Minibinder variants against Mycobacterium tuberculosis adenylate kinase

The target is adenylate kinase from Mycobacterium tuberculosis: MRVLLLGPPGAGKGTQAVKLAEKLGIPQISTGELFRRNIEEGTKLGVEAKRYLDAGDLVPSDLTNELVDDRLNNPDAANGFILDGYPRSVEQAKALHEMLERRGTDIDAVLEFRVSEEVLLERLKGRGRADDTDDVILNRMKVYRDETAPLLEYYRDQLKTVDAVGTMDEVFARALRALGK

The starting binder, which serves as the first baseline, is: GLKEIAEPLLYFILNMPKMSPEEAREVVEDFYRLAREVLEDPEATEEERRKARNHIAYMLMFLEDYENMQEAKQ

All structures and binding changes described here are computational predictions, and none has been checked by measurement.

The complex with the binder bearing K51->R/H55->Q is predicted to be about as tight as the baseline. Both positions lie in binder helix 3. Arginine keeps the lysine's positive charge, its salt bridge to target D57 and its contact with G56. Glutamine preserves the histidine's hydrogen bond to the target backbone at L53, though not the one at G56. The similar chemistry may explain the similar result, and the baseline stays.

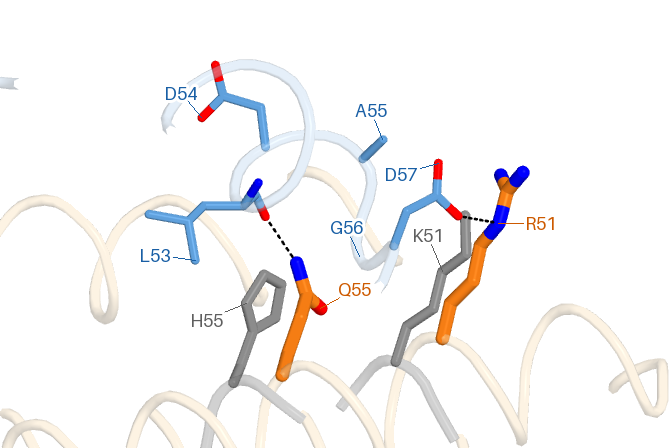
K51->R/H55->Q beside target L53, G56 and D57, with old side chains in gray, new ones in orange and target residues in blue. Only one of the repeated predictions is pictured each time, with dashes for its possible hydrogen bonds; some don't hold up in repeat predictions, and the text doesn't count them.

With L10->I/M61->F, the modelled complex seems far more tightly bound. In helix 1, isoleucine keeps the contact with target K50 and adds L53. In helix 3, methionine lies against target T31 and F35, while phenylalanine also reaches G32 and R88. The pose shifts, and binder E64 and E67 form salt bridges with target R88 and R140, respectively. Fuller nonpolar packing plausibly helps, although neither replacement can be credited alone. This design becomes the baseline.

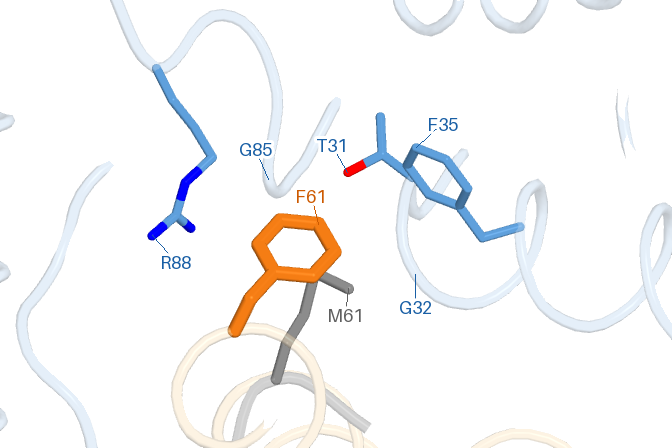
M61->F with target T31, G32, F35 and R88.

K51->T/F62->N is predicted to strongly disfavor complex formation. Threonine, short and uncharged, still touches target G56 but loses the salt bridge to D57. Binder F62 rests on target G32 and F35, whereas asparagine finds no lasting contact, and the binder shifts. Losing the aromatic packing is a plausible cause, though the replacements are not tested separately. Neither is kept.

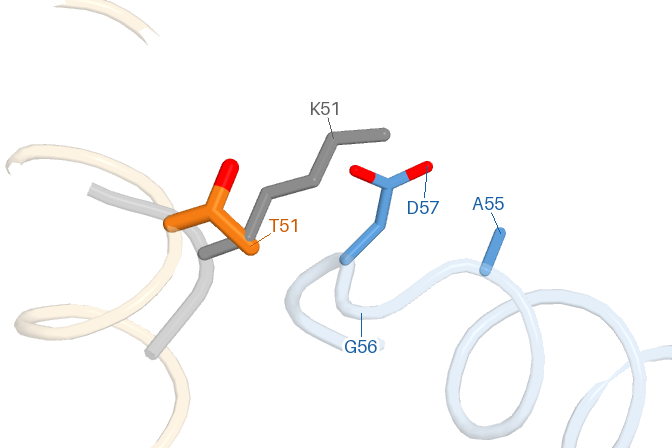
K51->T with target A55, G56 and D57.

The binder bearing F62->V/A72->L is expected to form a much looser complex than the baseline. Valine is nonpolar but small, and the contacts of binder F62 with target G32 and F35 disappear. Near the end of helix 3, leucine settles against target T15 and V18, which alanine only grazes. That gain apparently cannot make up for the missing ring, and the pair is dropped.

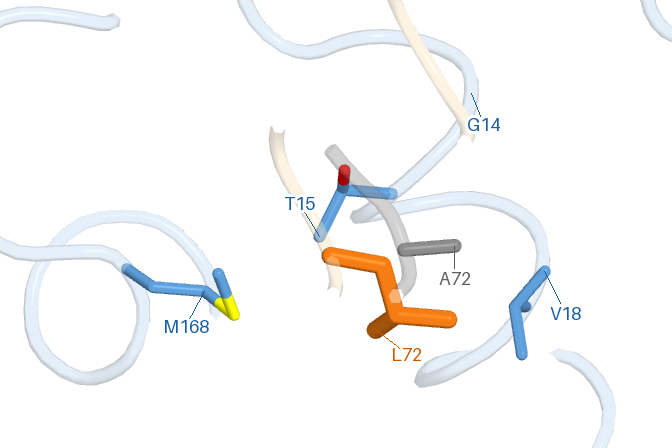
A72->L with target G14, T15, V18 and M168.

With L60->D, the computed complex seems about as tightly bound. Leucine and aspartate both lie against target R140, and the new negative charge makes no salt bridge with it. Elsewhere, binder E64 and E67 lose their salt bridges while binder R36 gains one with target D131. This helix 3 position appears not to need a nonpolar side chain. The baseline keeps L60.

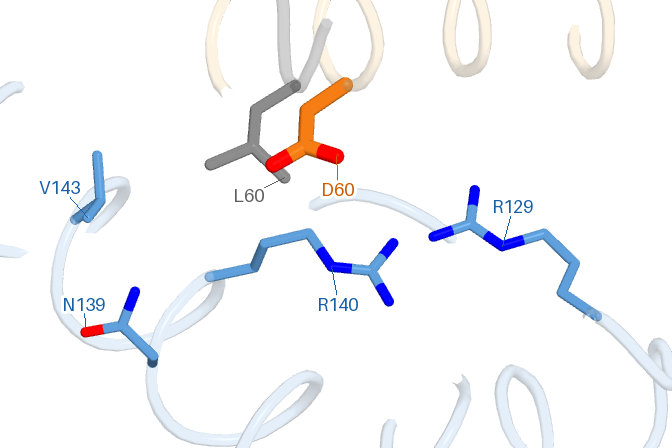
L60->D with target R129, N139, R140 and V143.

R25->E/H55->Q is predicted to slightly disfavor complex formation. In helix 2, arginine only brushes target R129 and A130, and glutamate has no stable partner. Glutamine keeps the histidine's hydrogen bonds to the target backbone at L53 and D54 but loses the one at G56. Either that loss or the charge reversal could account for the small cost. Neither replacement is carried forward.

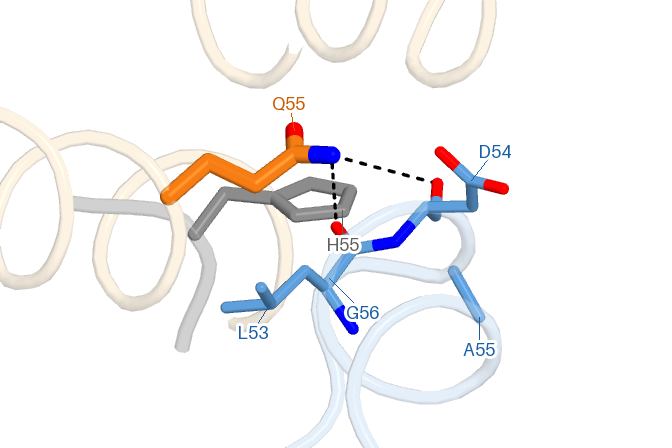
H55->Q with target L53, D54, A55 and G56.

The complex formed with K51->Q is predicted to be about as tight as the baseline. Glutamine gives up the salt bridge to target D57, stays against G56 and gains a hydrogen bond to the backbone of A55. This suggests that the charge is dispensable when a long polar side chain can engage the target backbone instead. K51 remains in the baseline.

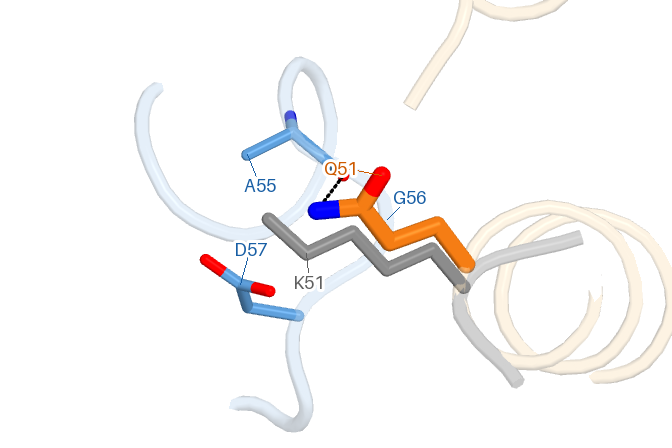
K51->Q with target A55, G56 and D57.

With Y58->N, the modelled complex seems more tightly bound. The helix 3 tyrosine spreads over target L53, D57, L58 and V59 and hydrogen-bonds to the backbone at D57 and V59. Asparagine retains only the L53 contact and the D57 bond, while binder L9 and M16 newly reach target L53 and G32. The local contacts do not explain the gain, though removing a bulky ring may let helix 1 sit closer. This design becomes the baseline.

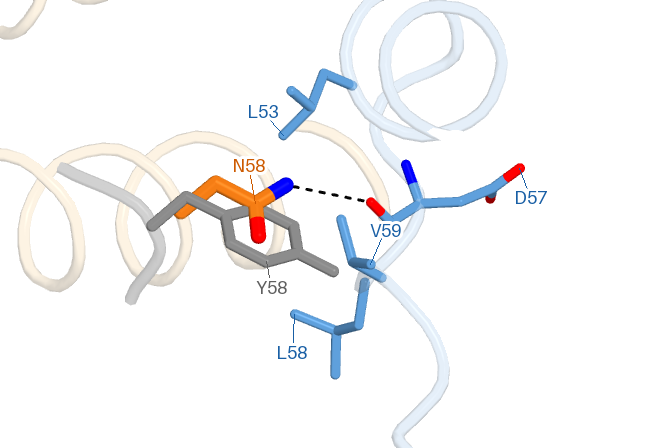
Y58->N with target L53, D57, L58 and V59.

V28->L/D65->T is expected to favor complex formation. In helix 2, leucine loses the valine's contact with target A130. In helix 3, threonine stays against target G32 without the aspartate's hydrogen bond to S30, and binder F61 picks up contact with target G32. Burying a neutral side chain generally costs less than burying a carboxylate, which may matter here, but the two effects cannot be separated. Both replacements enter the baseline.

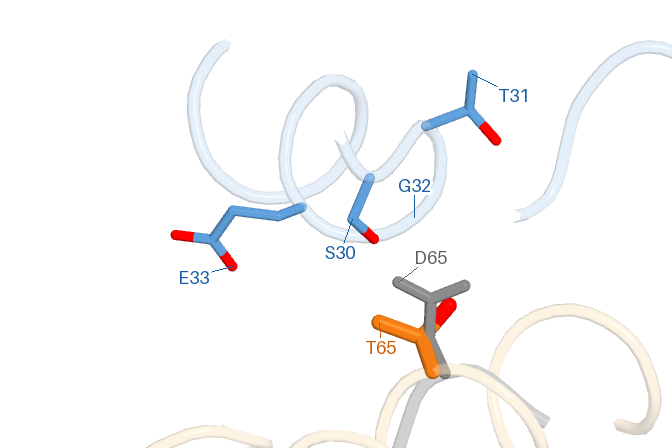
D65->T with target S30, T31, G32 and E33.

The binder bearing K51->R/L60->Q is predicted to bind much as the baseline does. Arginine keeps the hydrogen bond to the target A55 backbone and the contact with G56, but here lacks the salt bridge to D57. Glutamine takes the leucine's place against target R140, another sign that binder position 60 accepts polar residues. The baseline is unchanged.

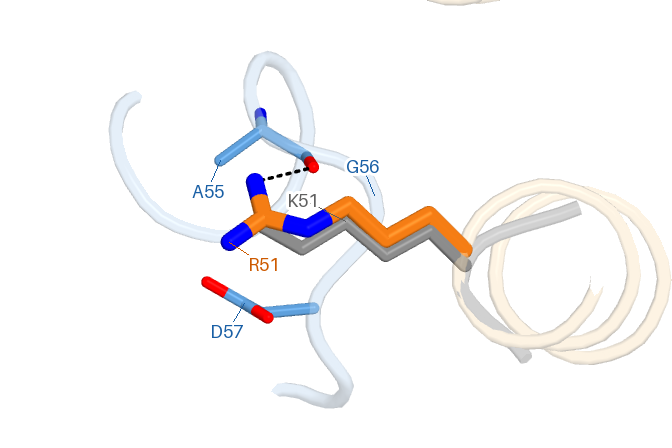
K51->R with target A55, G56 and D57.

With K51->R alone, the computed complex seems just as tightly bound. Arginine reproduces the lysine's interactions with target A55, G56 and D57, salt bridge included. The two long, positive side chains look interchangeable at this site, and lysine is retained.

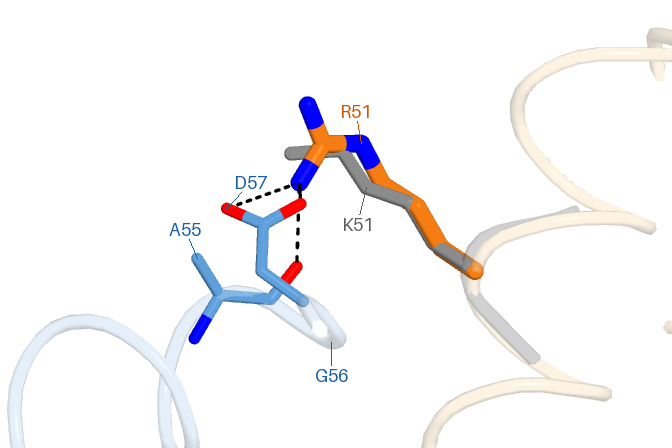
K51->R beside target A55, G56 and D57.

H55->F is predicted to leave complex formation essentially unaffected. In this baseline the histidine only touches target G56, so it has no hydrogen bonds to give up. Phenylalanine extends over target D54 and A55 as well, while binder I10 loses target L53, and binder L60 and L63 lose target R140. The gains and losses may cancel, and H55 stays.

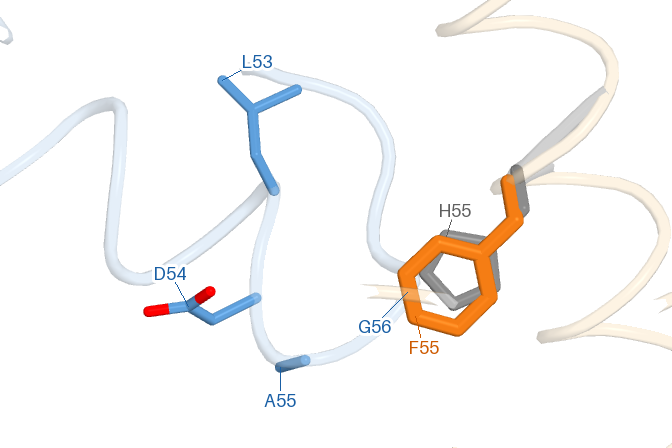
H55->F with target L53, D54, A55 and G56.

The complex formed with A35->V/N68->D is expected to be about as tight as the baseline. Binder position 35, in helix 2, makes no lasting target contact with either residue. At position 68, aspartate stays against target G14 and gains a salt bridge to K13, but the asparagine's hydrogen bond to target D84 gives way to a close pairing of negative charges. Attraction and repulsion plausibly offset each other. The pair is not adopted.

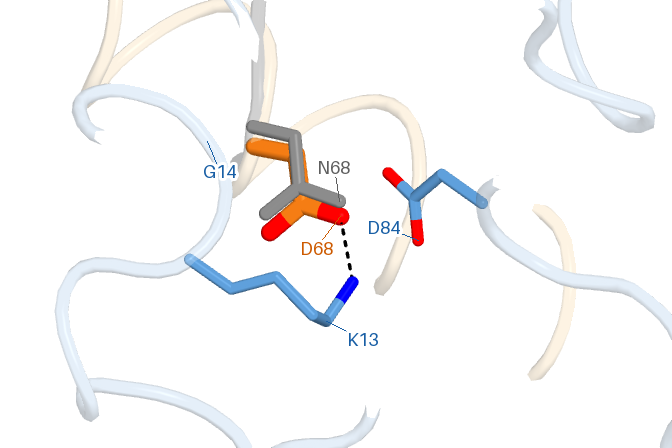
N68->D with target K13, G14 and D84.

With I10->Y/K51->L, the modelled complex seems more loosely bound. Tyrosine keeps target K50 but trades L53 for I39, and its helix 1 neighbors L9 and L14 lose target L53 and I39, respectively. Leucine still touches target G56 but cannot supply the lysine's hydrogen bond to A55 or salt bridge to D57. Disturbed helix 1 packing, lost polar contacts or both may be responsible. The baseline stays.

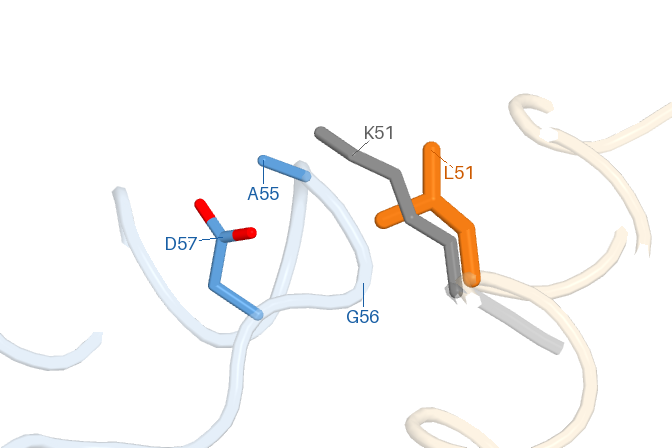
K51->L with target A55, G56 and D57.

A57->Y is predicted to have little effect on complex formation. The helix 3 alanine hardly reaches target L58, whereas tyrosine lies against L58, V143 and E147 and hydrogen-bonds to E147. These added contacts do not explain the flat result, which shows that a larger interface need not bring tighter predicted binding. A57 is retained.

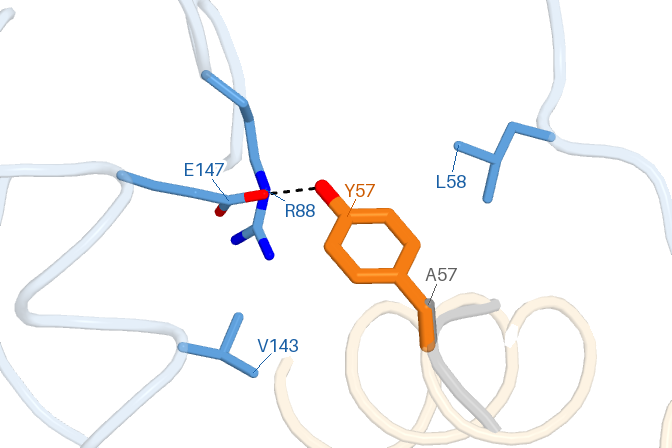
A57->Y with target L58, R88, V143 and E147.

The binder bearing P17->D/E71->L is expected to form a slightly looser complex than the baseline. Aspartate keeps the proline's contact with target R36 and adds a salt bridge to it. Leucine remains beside target G12 and T15 but loses the glutamate's hydrogen bonds to the backbone of K13 and G14. Backbone amides at the start of a helix suit a carboxylate, so this loss may outweigh the new salt bridge. Neither replacement is kept.

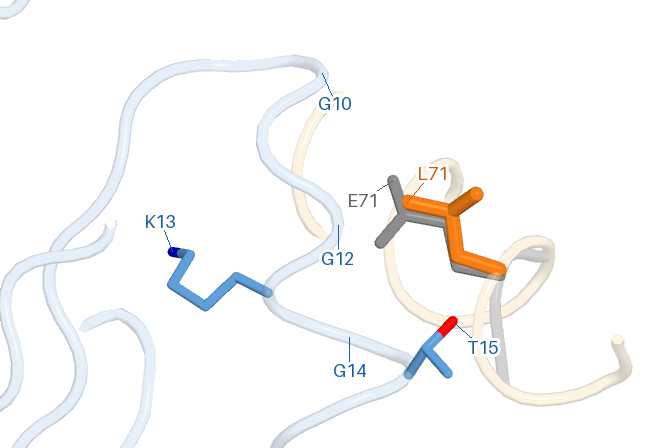
E71->L with target G12, K13, G14 and T15.

With N58->V/F61->Y, the computed complex seems about as tightly bound. Valine keeps the contact with target L53 but cannot make the asparagine's hydrogen bond to the D57 backbone. Tyrosine holds its ring against target F35 and R88, and exchanges packing at T31 and G32 for hydrogen bonds to T31 and the G85 backbone. The retained ring may be what preserves the fit. The baseline is unchanged.

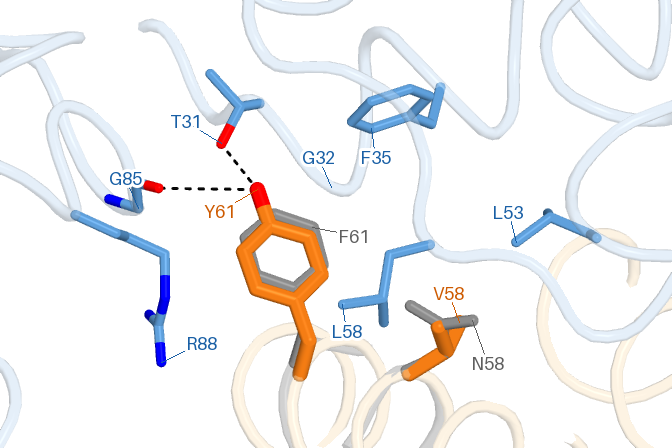
N58->V/F61->Y with target T31, F35, L53, G85 and R88.

S20->T is predicted to leave complex formation about the same. The position lies in a binder loop, and neither side chain engages the target. Far from it, binder E71 loses its hydrogen bonds to target K13 and G14, while binder A72 gains contacts with target T15 and M168. The end of helix 3 apparently can rearrange at little cost. S20 stays.

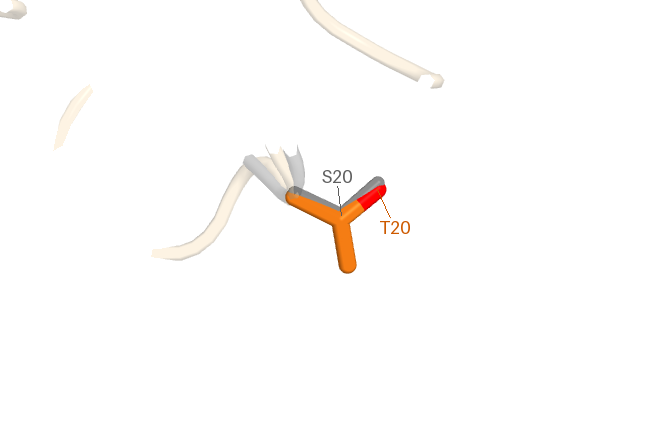
S20->T, with no target residue near enough to be drawn.

The best design overall carries L10->I/V28->L/Y58->N/M61->F/D65->T. It is predicted to bind far more tightly than the starting binder, and its interface is modelled with confidence.

Its sequence is: GLKEIAEPLIYFILNMPKMSPEEAREVLEDFYRLAREVLEDPEATEEERRKARNHIANMLFFLETYENMQEAKQ

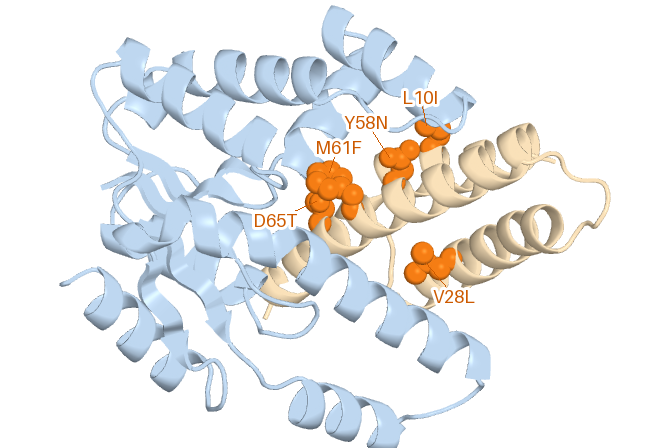
The whole final complex, with the target in pale blue, the binder in pale orange and side chains that differ from the start as orange spheres.

Against this target, the predictions favor an interface carried by binder helix 3, with aromatic rings at positions 61 and 62 covering the target surface around T31, G32 and F35. Phenylalanine suits both, and tyrosine appears acceptable at 61. A compact side chain is preferred to tyrosine at binder position 58, the only gain traced to a single replacement. The favored design also has neutral threonine at 65 against target G32 and isoleucine at 10 against target K50 and L53, each introduced as part of a pair.

Around that core, the models favor polar partners: a long hydrogen-bond donor such as lysine, arginine or glutamine at binder position 51, and glutamate at 71 facing the target K13 and G14 backbone. Binder E64 and E67 pair with the target's positive side chains but are never varied, while positions 55, 57 and 60 tolerate quite different residues. The main thing to avoid is a smaller side chain at 62, which both designs with large predicted losses share. Short or nonpolar residues at 51, tyrosine at 10 and leucine at 71 also call for caution, although each appears only alongside another replacement.